# Editing a nanobody against a DUF2007 protein

The starting design was a 119-residue nanobody that the modelling could not place reliably on its target, a DUF2007 domain-containing protein from Flavobacteriaceae. All structures and binding effects here came from computation, not experiment.

Target sequence: MIDSEKYTKIYSGTQVTVILLKGLLEEAYIPYIEKNEQNSGVIAGFVGGTESTIALSVLGRDLDKAKGIVAEYENGIAKN

Starting nanobody: QVQLVESGGGLVQPGGSLRLSCAASGSISSNYLVGWYRQAPGEQRESVASMTRRGYIAYADSVKGRFTISRDNAKNTVALQMNSLKPEDTAVYYCHALPYSNGRLRHYWGQGTQVTVSS

Co-folded model of the target and the binder:
Amino acid sequence: MIDSEKYTKIYSGTQVTVILLKGLLEEAYIPYIEKNEQNSGVIAGFVGGTESTIALSVLGRDLDKAKGIVAEYENGIAKN
Amino acid sequence: QVQLVESGGGLVQPGGSLRLSCAASGSISSNYLVGWYRQAPGEQRESVASMTRRGYIAYADSVKGRFTISRDNAKNTVALQMNSLKPEDTAVYYCHALPYSNGRLRHYWGQGTQVTVSS
Repeated sequence: MIDSEKYTKIYSGTQVTVILLKGLLEEAYIPYIEKNEQNSGVIAGFVGGTESTIALSVLGRDLDKAKGIVAEYENGIAKN
Repeated sequence: QVQLVESGGGLVQPGGSLRLSCAASGSISSNYLVGWYRQAPGEQRESVASMTRRGYIAYADSVKGRFTISRDNAKNTVALQMNSLKPEDTAVYYCHALPYSNGRLRHYWGQGTQVTVSS
């Protein structure tokens, strides 16, 4: 059972895609948070993992709608 | 409906420059997102440069500092200035528009313009 007041991750990926998805969520009036999953080293970060990954999360009450937005975006890109 | 037509592609030597242009049949100022993607043979289409309606710009890491996206709402065009071109920039470049209409995202693509960087 999804807690409507708890943030749940809806997307994890590149900064480019996250910037675009944040814009789409804002147009839908869906609050979100983002978390950089790479270390916070400001000059040079040597951390485990090989990619810069950003997680995007929304409240449980918005989960279905937000996942739909992500799916519509990704489906449009994937259909060459 | 939005129709997109790219121009400005061609053959250029490494280190050279090209300017791509995309003419739209509908107003691009109302599109949530406009931008450029590219696809090399055997690879997936990737975002190169995009601009949101509010003016936020995103570039692929591989092109930052070399490519500049701009738009001209009066001419209803979006452009990609490509400097310091490298062989790995070789691809078909597609104009992309993403209007938000009737509660749905509608992706529009041009037919593409070939950019070849070769000595």

Residues are numbered sequentially along each chain, not by an antibody scheme. Each design was built on, and compared with, the best one so far: the current lead.

## 1. R104S

Binder Arg104, in the CDR3 loop, had no dependable contacts to begin with. Should it become serine, the prediction ran, recognition of the target would continue essentially unaltered. The nanobody still lacked a clear position, and the starting design remained the current lead.

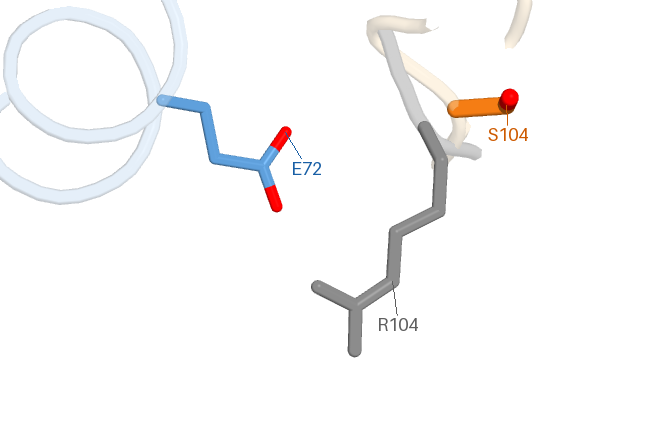
R104S and target Glu72, with the old side chain in gray, the new in orange and the target in blue. Here and below, any dashes link polar atoms that lie close in one sampled model; only those that persist from model to model count as bonds in the text.

## 2. Y56R

Binder Tyr56, in CDR2, likewise had no assignable partners. With Y56R, predicted binding improved. The nanobody now settled into place, with the arginine against target Ile19 and salt-bridged to Glu26, though close to the similarly charged Lys22. The bridge may have helped position the loop. Y56R was carried forward.

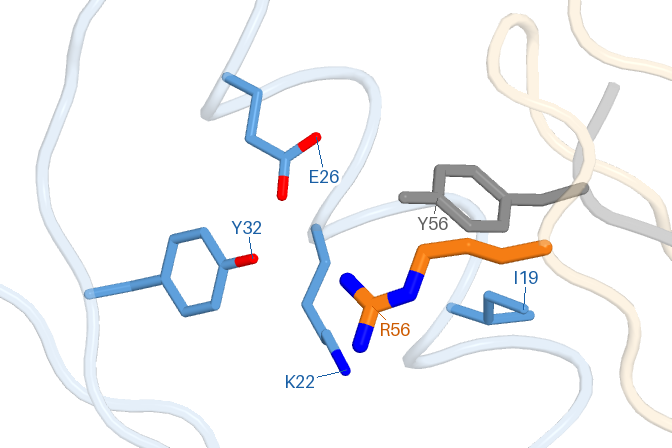
Y56R with target Ile19, Lys22, Glu26 and Tyr32.

## 3. R56D

R56D reversed the charge of that same arginine beside target Ile19, Lys22 and Glu26. Introducing it brought an improvement in modelled binding. The aspartate only grazed Ile19, while binder Asp61 gained contact with target Glu51. Relief from repulsion by Lys22 may have outweighed the lost bridge in this particular design. Asp56 joined the current lead.

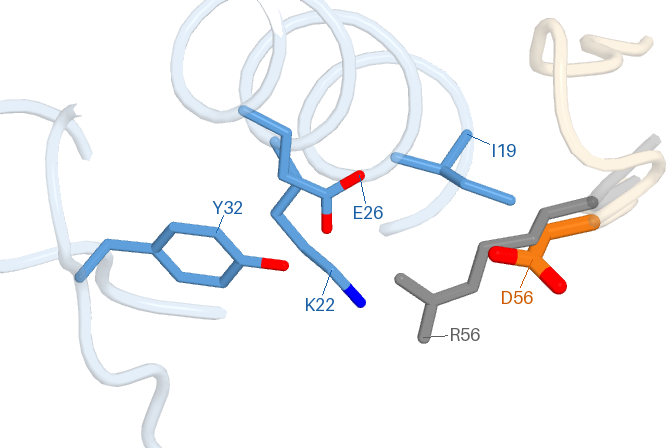
R56D with target Ile19, Lys22, Glu26 and Tyr32.

## 4. R54K + D56R + H107F

Binder Arg54 formed a salt bridge with target Glu26, and binder Asp56 brushed Ile19. In CDR3, His107 hydrogen-bonded to the backbone of target Glu72 and lay against Tyr73 and Gly76. The sequence containing all three edits was predicted to bind more loosely.

Lys54 scarcely reached Glu26, Arg56 put positive charge near Lys22, and Phe107 added contact with target Ile77 but lost the hydrogen bond. Any of the edits could have contributed, and none was kept.

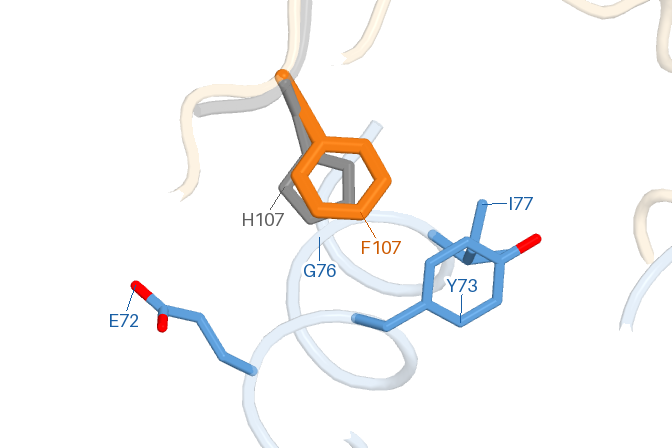
H107F with target Glu72, Tyr73, Gly76 and Ile77.

## 5. L33W + S50V + L105N

Leu33 in CDR1 rested on target Leu20. Binder Ser50 touched Val16 and Leu20 and hydrogen-bonded to Val16's backbone, while binder Leu105 met Leu24, Glu72 and Tyr73. Should all three edits be made, recognition was expected to deteriorate.

Trp33 reached target Gly23 as well as Leu20, but Val50 retained only its packing against Val16, and Asn105 merely skimmed Leu24 and Glu72. Binder Asp61, Leu98 and Tyr100 also lost contacts. The missing hydrogen bond and thinner nonpolar packing were plausible causes. The current lead stood.

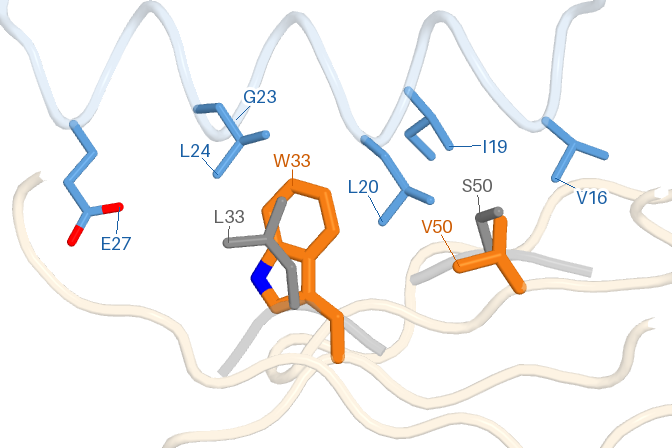
L33W + S50V with target Val16, Ile19, Leu20, Gly23, Leu24 and Glu27.

## 6. L33A

This edit trimmed binder Leu33, which leaned on target Leu20, to a methyl side chain. With L33A, computed binding improved. Alanine hardly touched Leu20, but binder Arg45 gained a hydrogen bond to the backbone of target Asn80. Less bulk may have let the nanobody seat itself more comfortably. Ala33 was carried forward.

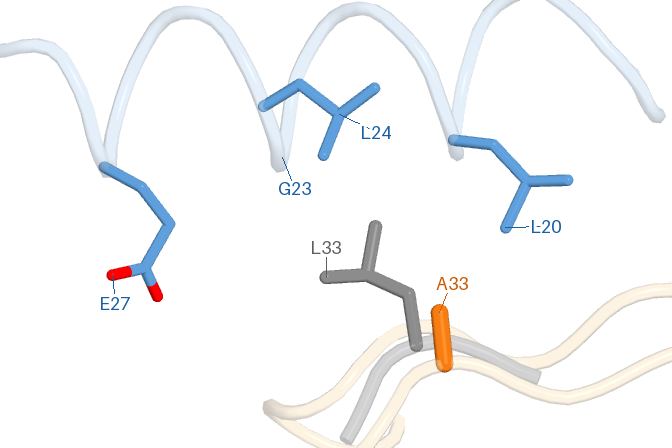
L33A with target Leu20, Gly23, Leu24 and Glu27.

## 7. H107F

Binder His107 now hydrogen-bonded to the backbones of target Glu72 and Tyr73 and nestled against Tyr73, Gly76 and Ile77. Introducing H107F alone gave a decline in predicted binding.

Phenylalanine touched Glu72 and Tyr73, but its ring has no nitrogen for hydrogen bonding, which probably explained the drop. Binder Leu105 also lost Tyr73, and new contacts from framework Arg45 and Trp109 did not compensate. The histidine stayed.

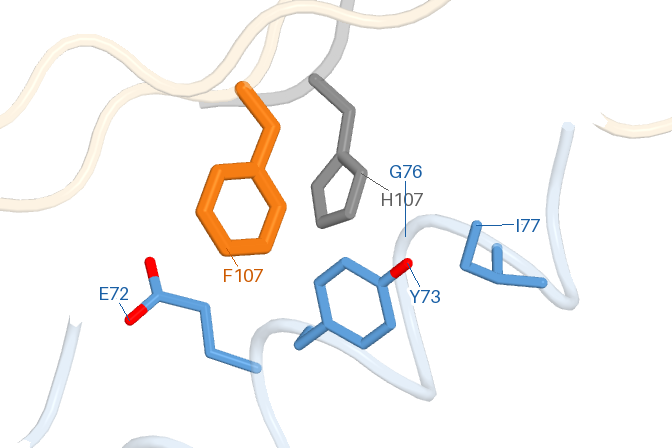
H107F beside target Glu72, Tyr73, Gly76 and Ile77.

## 8. Y32F + D56R + L105V

Binder Tyr32 had no lasting partner, binder Asp56 grazed target Ile19, and binder Leu105 sat against Leu24, Glu72 and Tyr73. The sequence containing these edits bound more tightly in the model, and became the current lead.

Phe32 stayed out of steady contact and Arg56 only brushed Ile19. Val105 exchanged Tyr73 for target Ile69 and gained a backbone hydrogen bond to Glu72. Binder Leu98 reached Leu24 and binder Trp109 bonded to Gly76's backbone, although binder Tyr37, Arg45 and Arg54 lost polar contacts. The compact valine may have reseated CDR3, but no design isolated its effect.

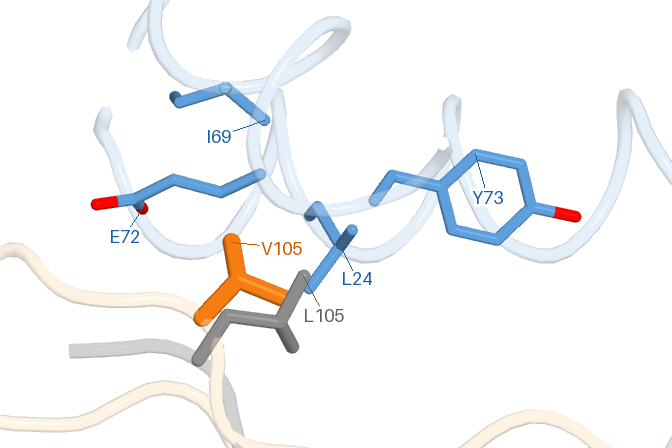
L105V with target Leu24, Ile69, Glu72 and Tyr73.

## 9. N31L + V105L + H107F

Binder Asn31 made no consistent contact. In CDR3, Val105 engaged target Leu24, Ile69 and Glu72, and His107 bonded to the backbones of Glu72 and Tyr73. Were these edits made, recognition was predicted to deteriorate sharply.

Leu31 remained unengaged, and both CDR3 positions lost their hydrogen bonds, a likely source of the damage. Binder Leu98 and Tyr100 also shed contacts, even as binder Phe32 reached target Gly23, Leu24 and Glu27. The edits were dropped.

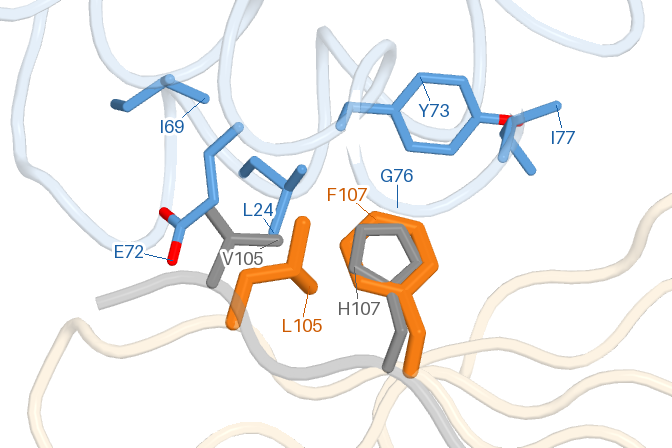
V105L + H107F with target Leu24, Ile69, Glu72, Tyr73, Gly76 and Ile77.

## 10. Y100I

Tyr100 in CDR3 spanned target Leu24, Glu27, Ala28 and Ile69. With Y100I, modelled binding weakened. Isoleucine kept only Leu24 and Glu27, suggesting it lacked the reach to cover this helical surface. Binder Tyr37 gained a hydrogen bond to target Tyr73, but the current lead stood.

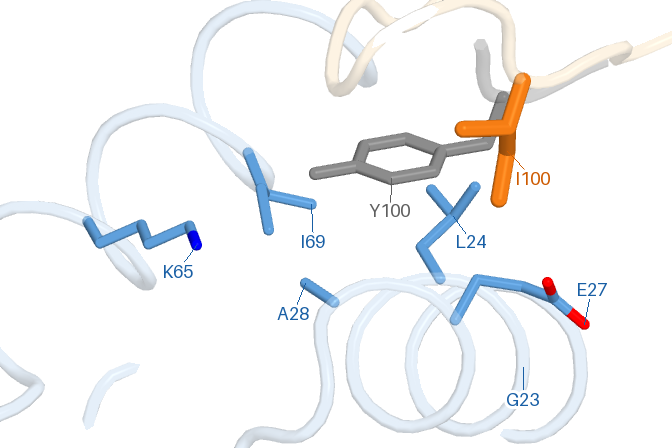
Y100I with target Gly23, Leu24, Glu27, Ala28, Lys65 and Ile69.

## 11. H107F

H107F came up alone again, now alongside Val105, with binder His107 still bonded to the backbones of target Glu72 and Tyr73. Introducing it produced a decline in computed binding. Phenylalanine preserved the packing against Tyr73, Gly76 and Ile77, which pointed to the lost hydrogen bonds as the cause, though binder Leu98 also slipped off target Leu24. The edit was discarded.

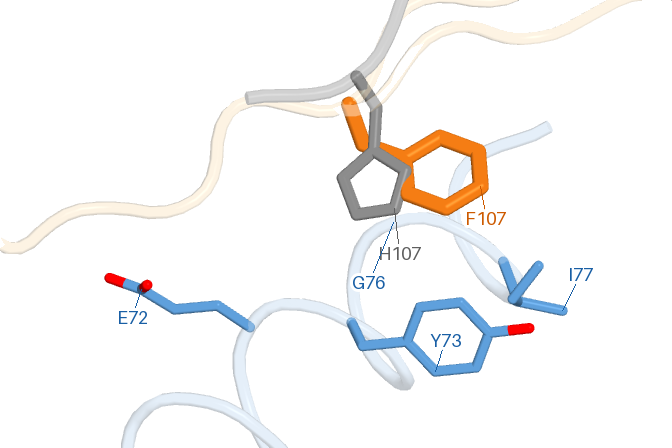
H107F among target Glu72, Tyr73, Gly76 and Ile77.

## 12. R54K

By now, binder Arg54 only skimmed target Glu26. The sequence containing R54K was predicted to bind about as tightly as before. Lysine found no stable partner, but there was probably little to lose. The current lead kept its arginine.

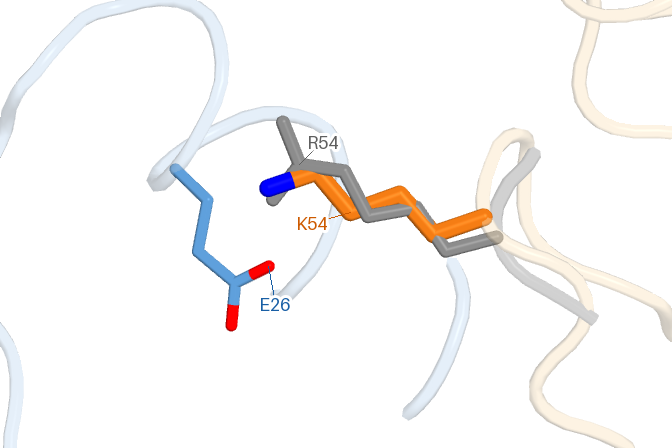
R54K with target Glu26.

## 13. L98F

Leu98 in CDR3 sat against a hydrophobic cluster of target Leu20, Leu24 and Tyr73. Should it become phenylalanine, recognition was expected to deteriorate severely. The ring touched the same residues, and binder Tyr37 even gained a hydrogen bond to Tyr73, so the contacts did not explain the result. A larger, flat ring may have fitted poorly. Leu98 stayed.

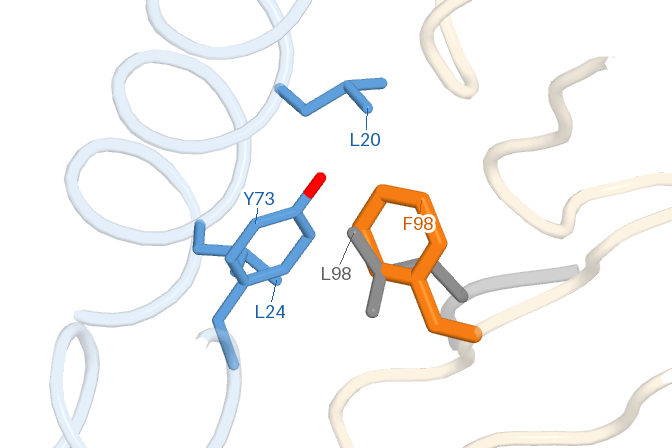
L98F with target Leu20, Leu24 and Tyr73.

## 14. R56E

Binder Arg56 made only glancing contact with target Ile19. With R56E, predicted binding held steady. Glutamate grazed Ile19 too, while binder Arg54 regained its bridge to Glu26 and binder Tyr37 and Ser50 added contacts. Unlike in design 3, reversing the charge brought no gain, so any benefit seemed to depend on side-chain length or the surrounding sequence. Arg56 was retained.

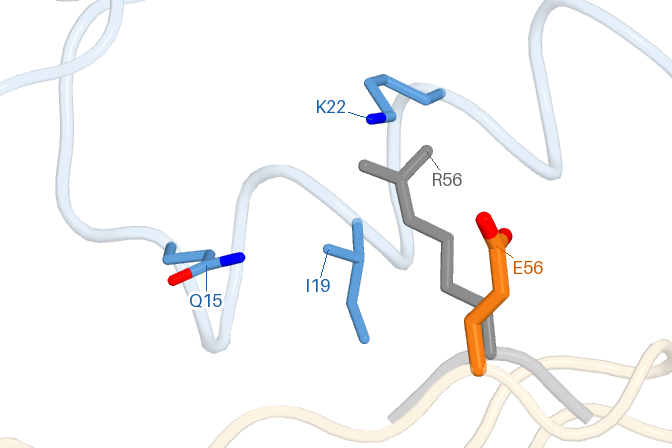
R56E with target Gln15, Ile19 and Lys22.

## 15. R54M

R54M removed the charge from binder Arg54, at the edge of contact with target Glu26. Introducing it gave no real shift in modelled binding. Like lysine, methionine made no persistent contact, suggesting that this position contributed little to the current lead, which stayed unchanged.

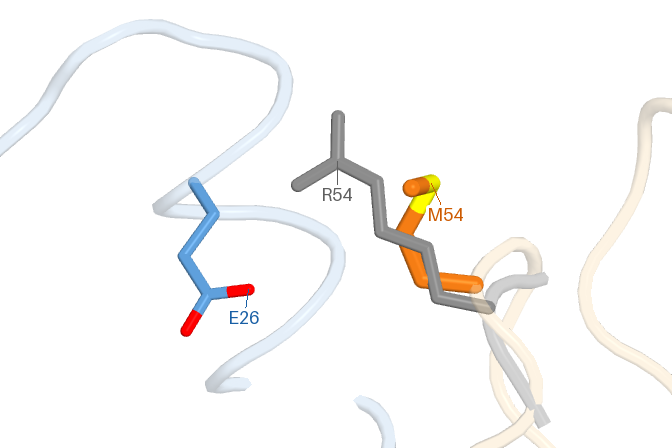
R54M with target Glu26.

## 16. S50T + A58R + V105D

Binder Ser50 bonded to the backbone of target Val16, binder Ala58 lay against Gln15, Val16 and Ile19, and binder Val105 met Leu24, Ile69 and Glu72. The sequence containing these edits was predicted to bind far more loosely.

The nanobody could no longer be placed reliably, leaving no contacts to interpret. Aspartate would plausibly be unwelcome between nonpolar residues and acidic Glu72, but the other edits could also have been responsible. None was kept.

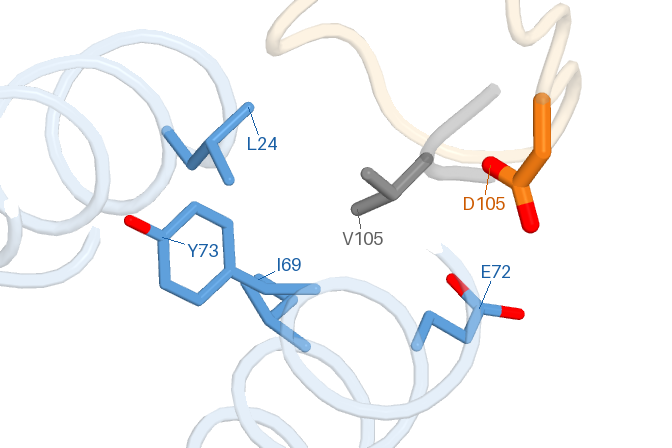
V105D laid onto the earlier design's pose, with target Leu24, Ile69, Glu72 and Tyr73.

## 17. Y100H

Y100H put a smaller, more polar ring where binder Tyr100 covered target Leu24, Glu27, Ala28 and Ile69. Were it made, the model indicated, recognition would deteriorate. Histidine hydrogen-bonded to Glu27 but lost the other partners, and binder Leu98 lost Leu24. As with isoleucine, reduced coverage was the likely cost. Tyr100 stayed.

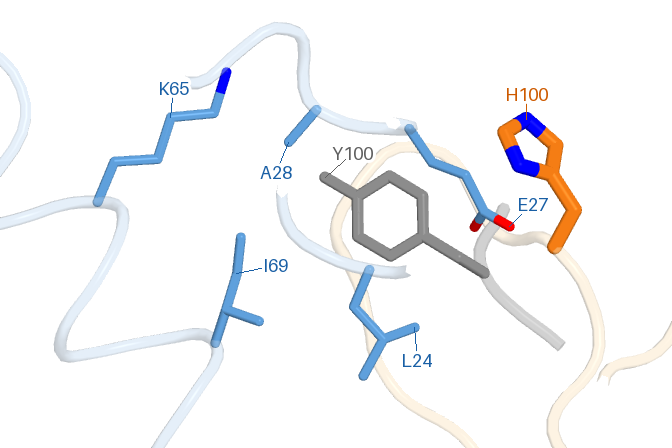
Y100H with target Leu24, Glu27, Ala28, Lys65 and Ile69.

## 18. A58Y

Ala58 in CDR2 touched target Gln15, Val16 and Ile19. With A58Y, computed binding held roughly steady. Tyrosine met the same residues, while binder Ser50 lost its hydrogen bond and its packing against Val16 and Leu20. The larger ring may have made up for what it displaced. The edit was not carried forward.

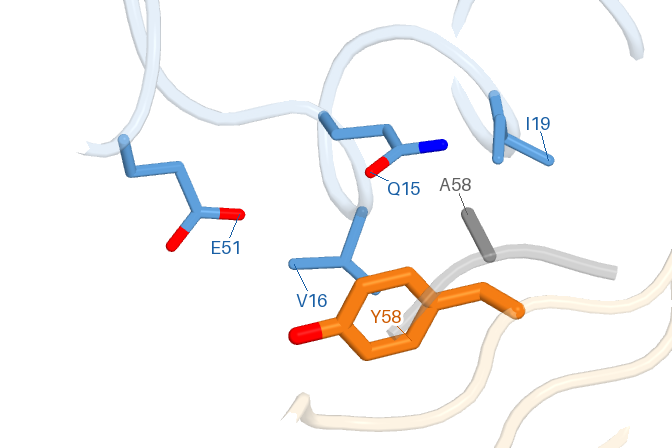
A58Y with target Gln15, Val16, Ile19 and Glu51.

## The final design

Design 8 was the best overall, differing from the start by Y32F + L33A + Y56R + L105V. It was predicted to bind far better than the starting nanobody, with moderate confidence in the modelled interface.

Final sequence: QVQLVESGGGLVQPGGSLRLSCAASGSISSNFAVGWYRQAPGEQRESVASMTRRGRIAYADSVKGRFTISRDNAKNTVALQMNSLKPEDTAVYYCHALPYSNGRVRHYWGQGTQVTVSS

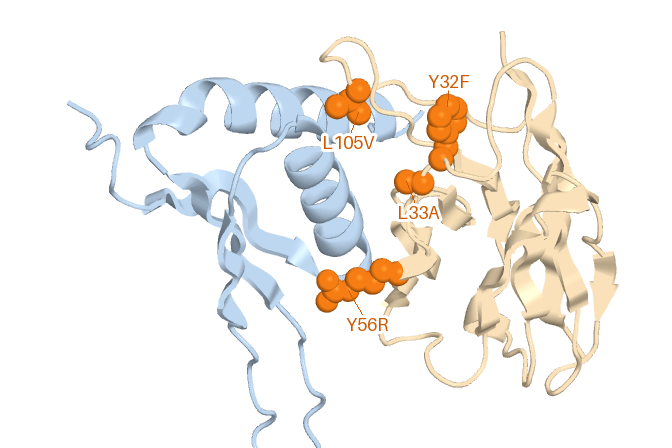
The final complex, with the target in pale blue, the binder in pale orange and side chains that differ from the start as orange spheres.

## What this target wants from a binder

The predictions favored a CDR3 fitted closely to the target's helices. That meant leucine at binder position 98 against target Leu20, Leu24 and Tyr73, a broad tyrosine at 100 stretching from Glu27 to Ile69, and a hydrogen-bonding histidine at 107 facing the backbone of Glu72 and Tyr73. Compact, nonpolar valine appeared to suit 105, although that position only ever changed alongside others.

Around this core, the models preferred small alanine to leucine at binder position 33. Binder Ser47, Ser50, Thr52 and Ala58 covered the patch around target Val16 and Ile19, while framework Tyr37 and Trp109 met Ile77. Binder Arg53 and Arg104 supplied salt bridges to target Glu27 and Glu72, respectively. Binder positions 54, 56 and 58 tolerated the single edits tried on the final design.

The predictions argued against phenylalanine at 98 or 107, smaller side chains at 100 and, less certainly, polar or acidic ones at 105.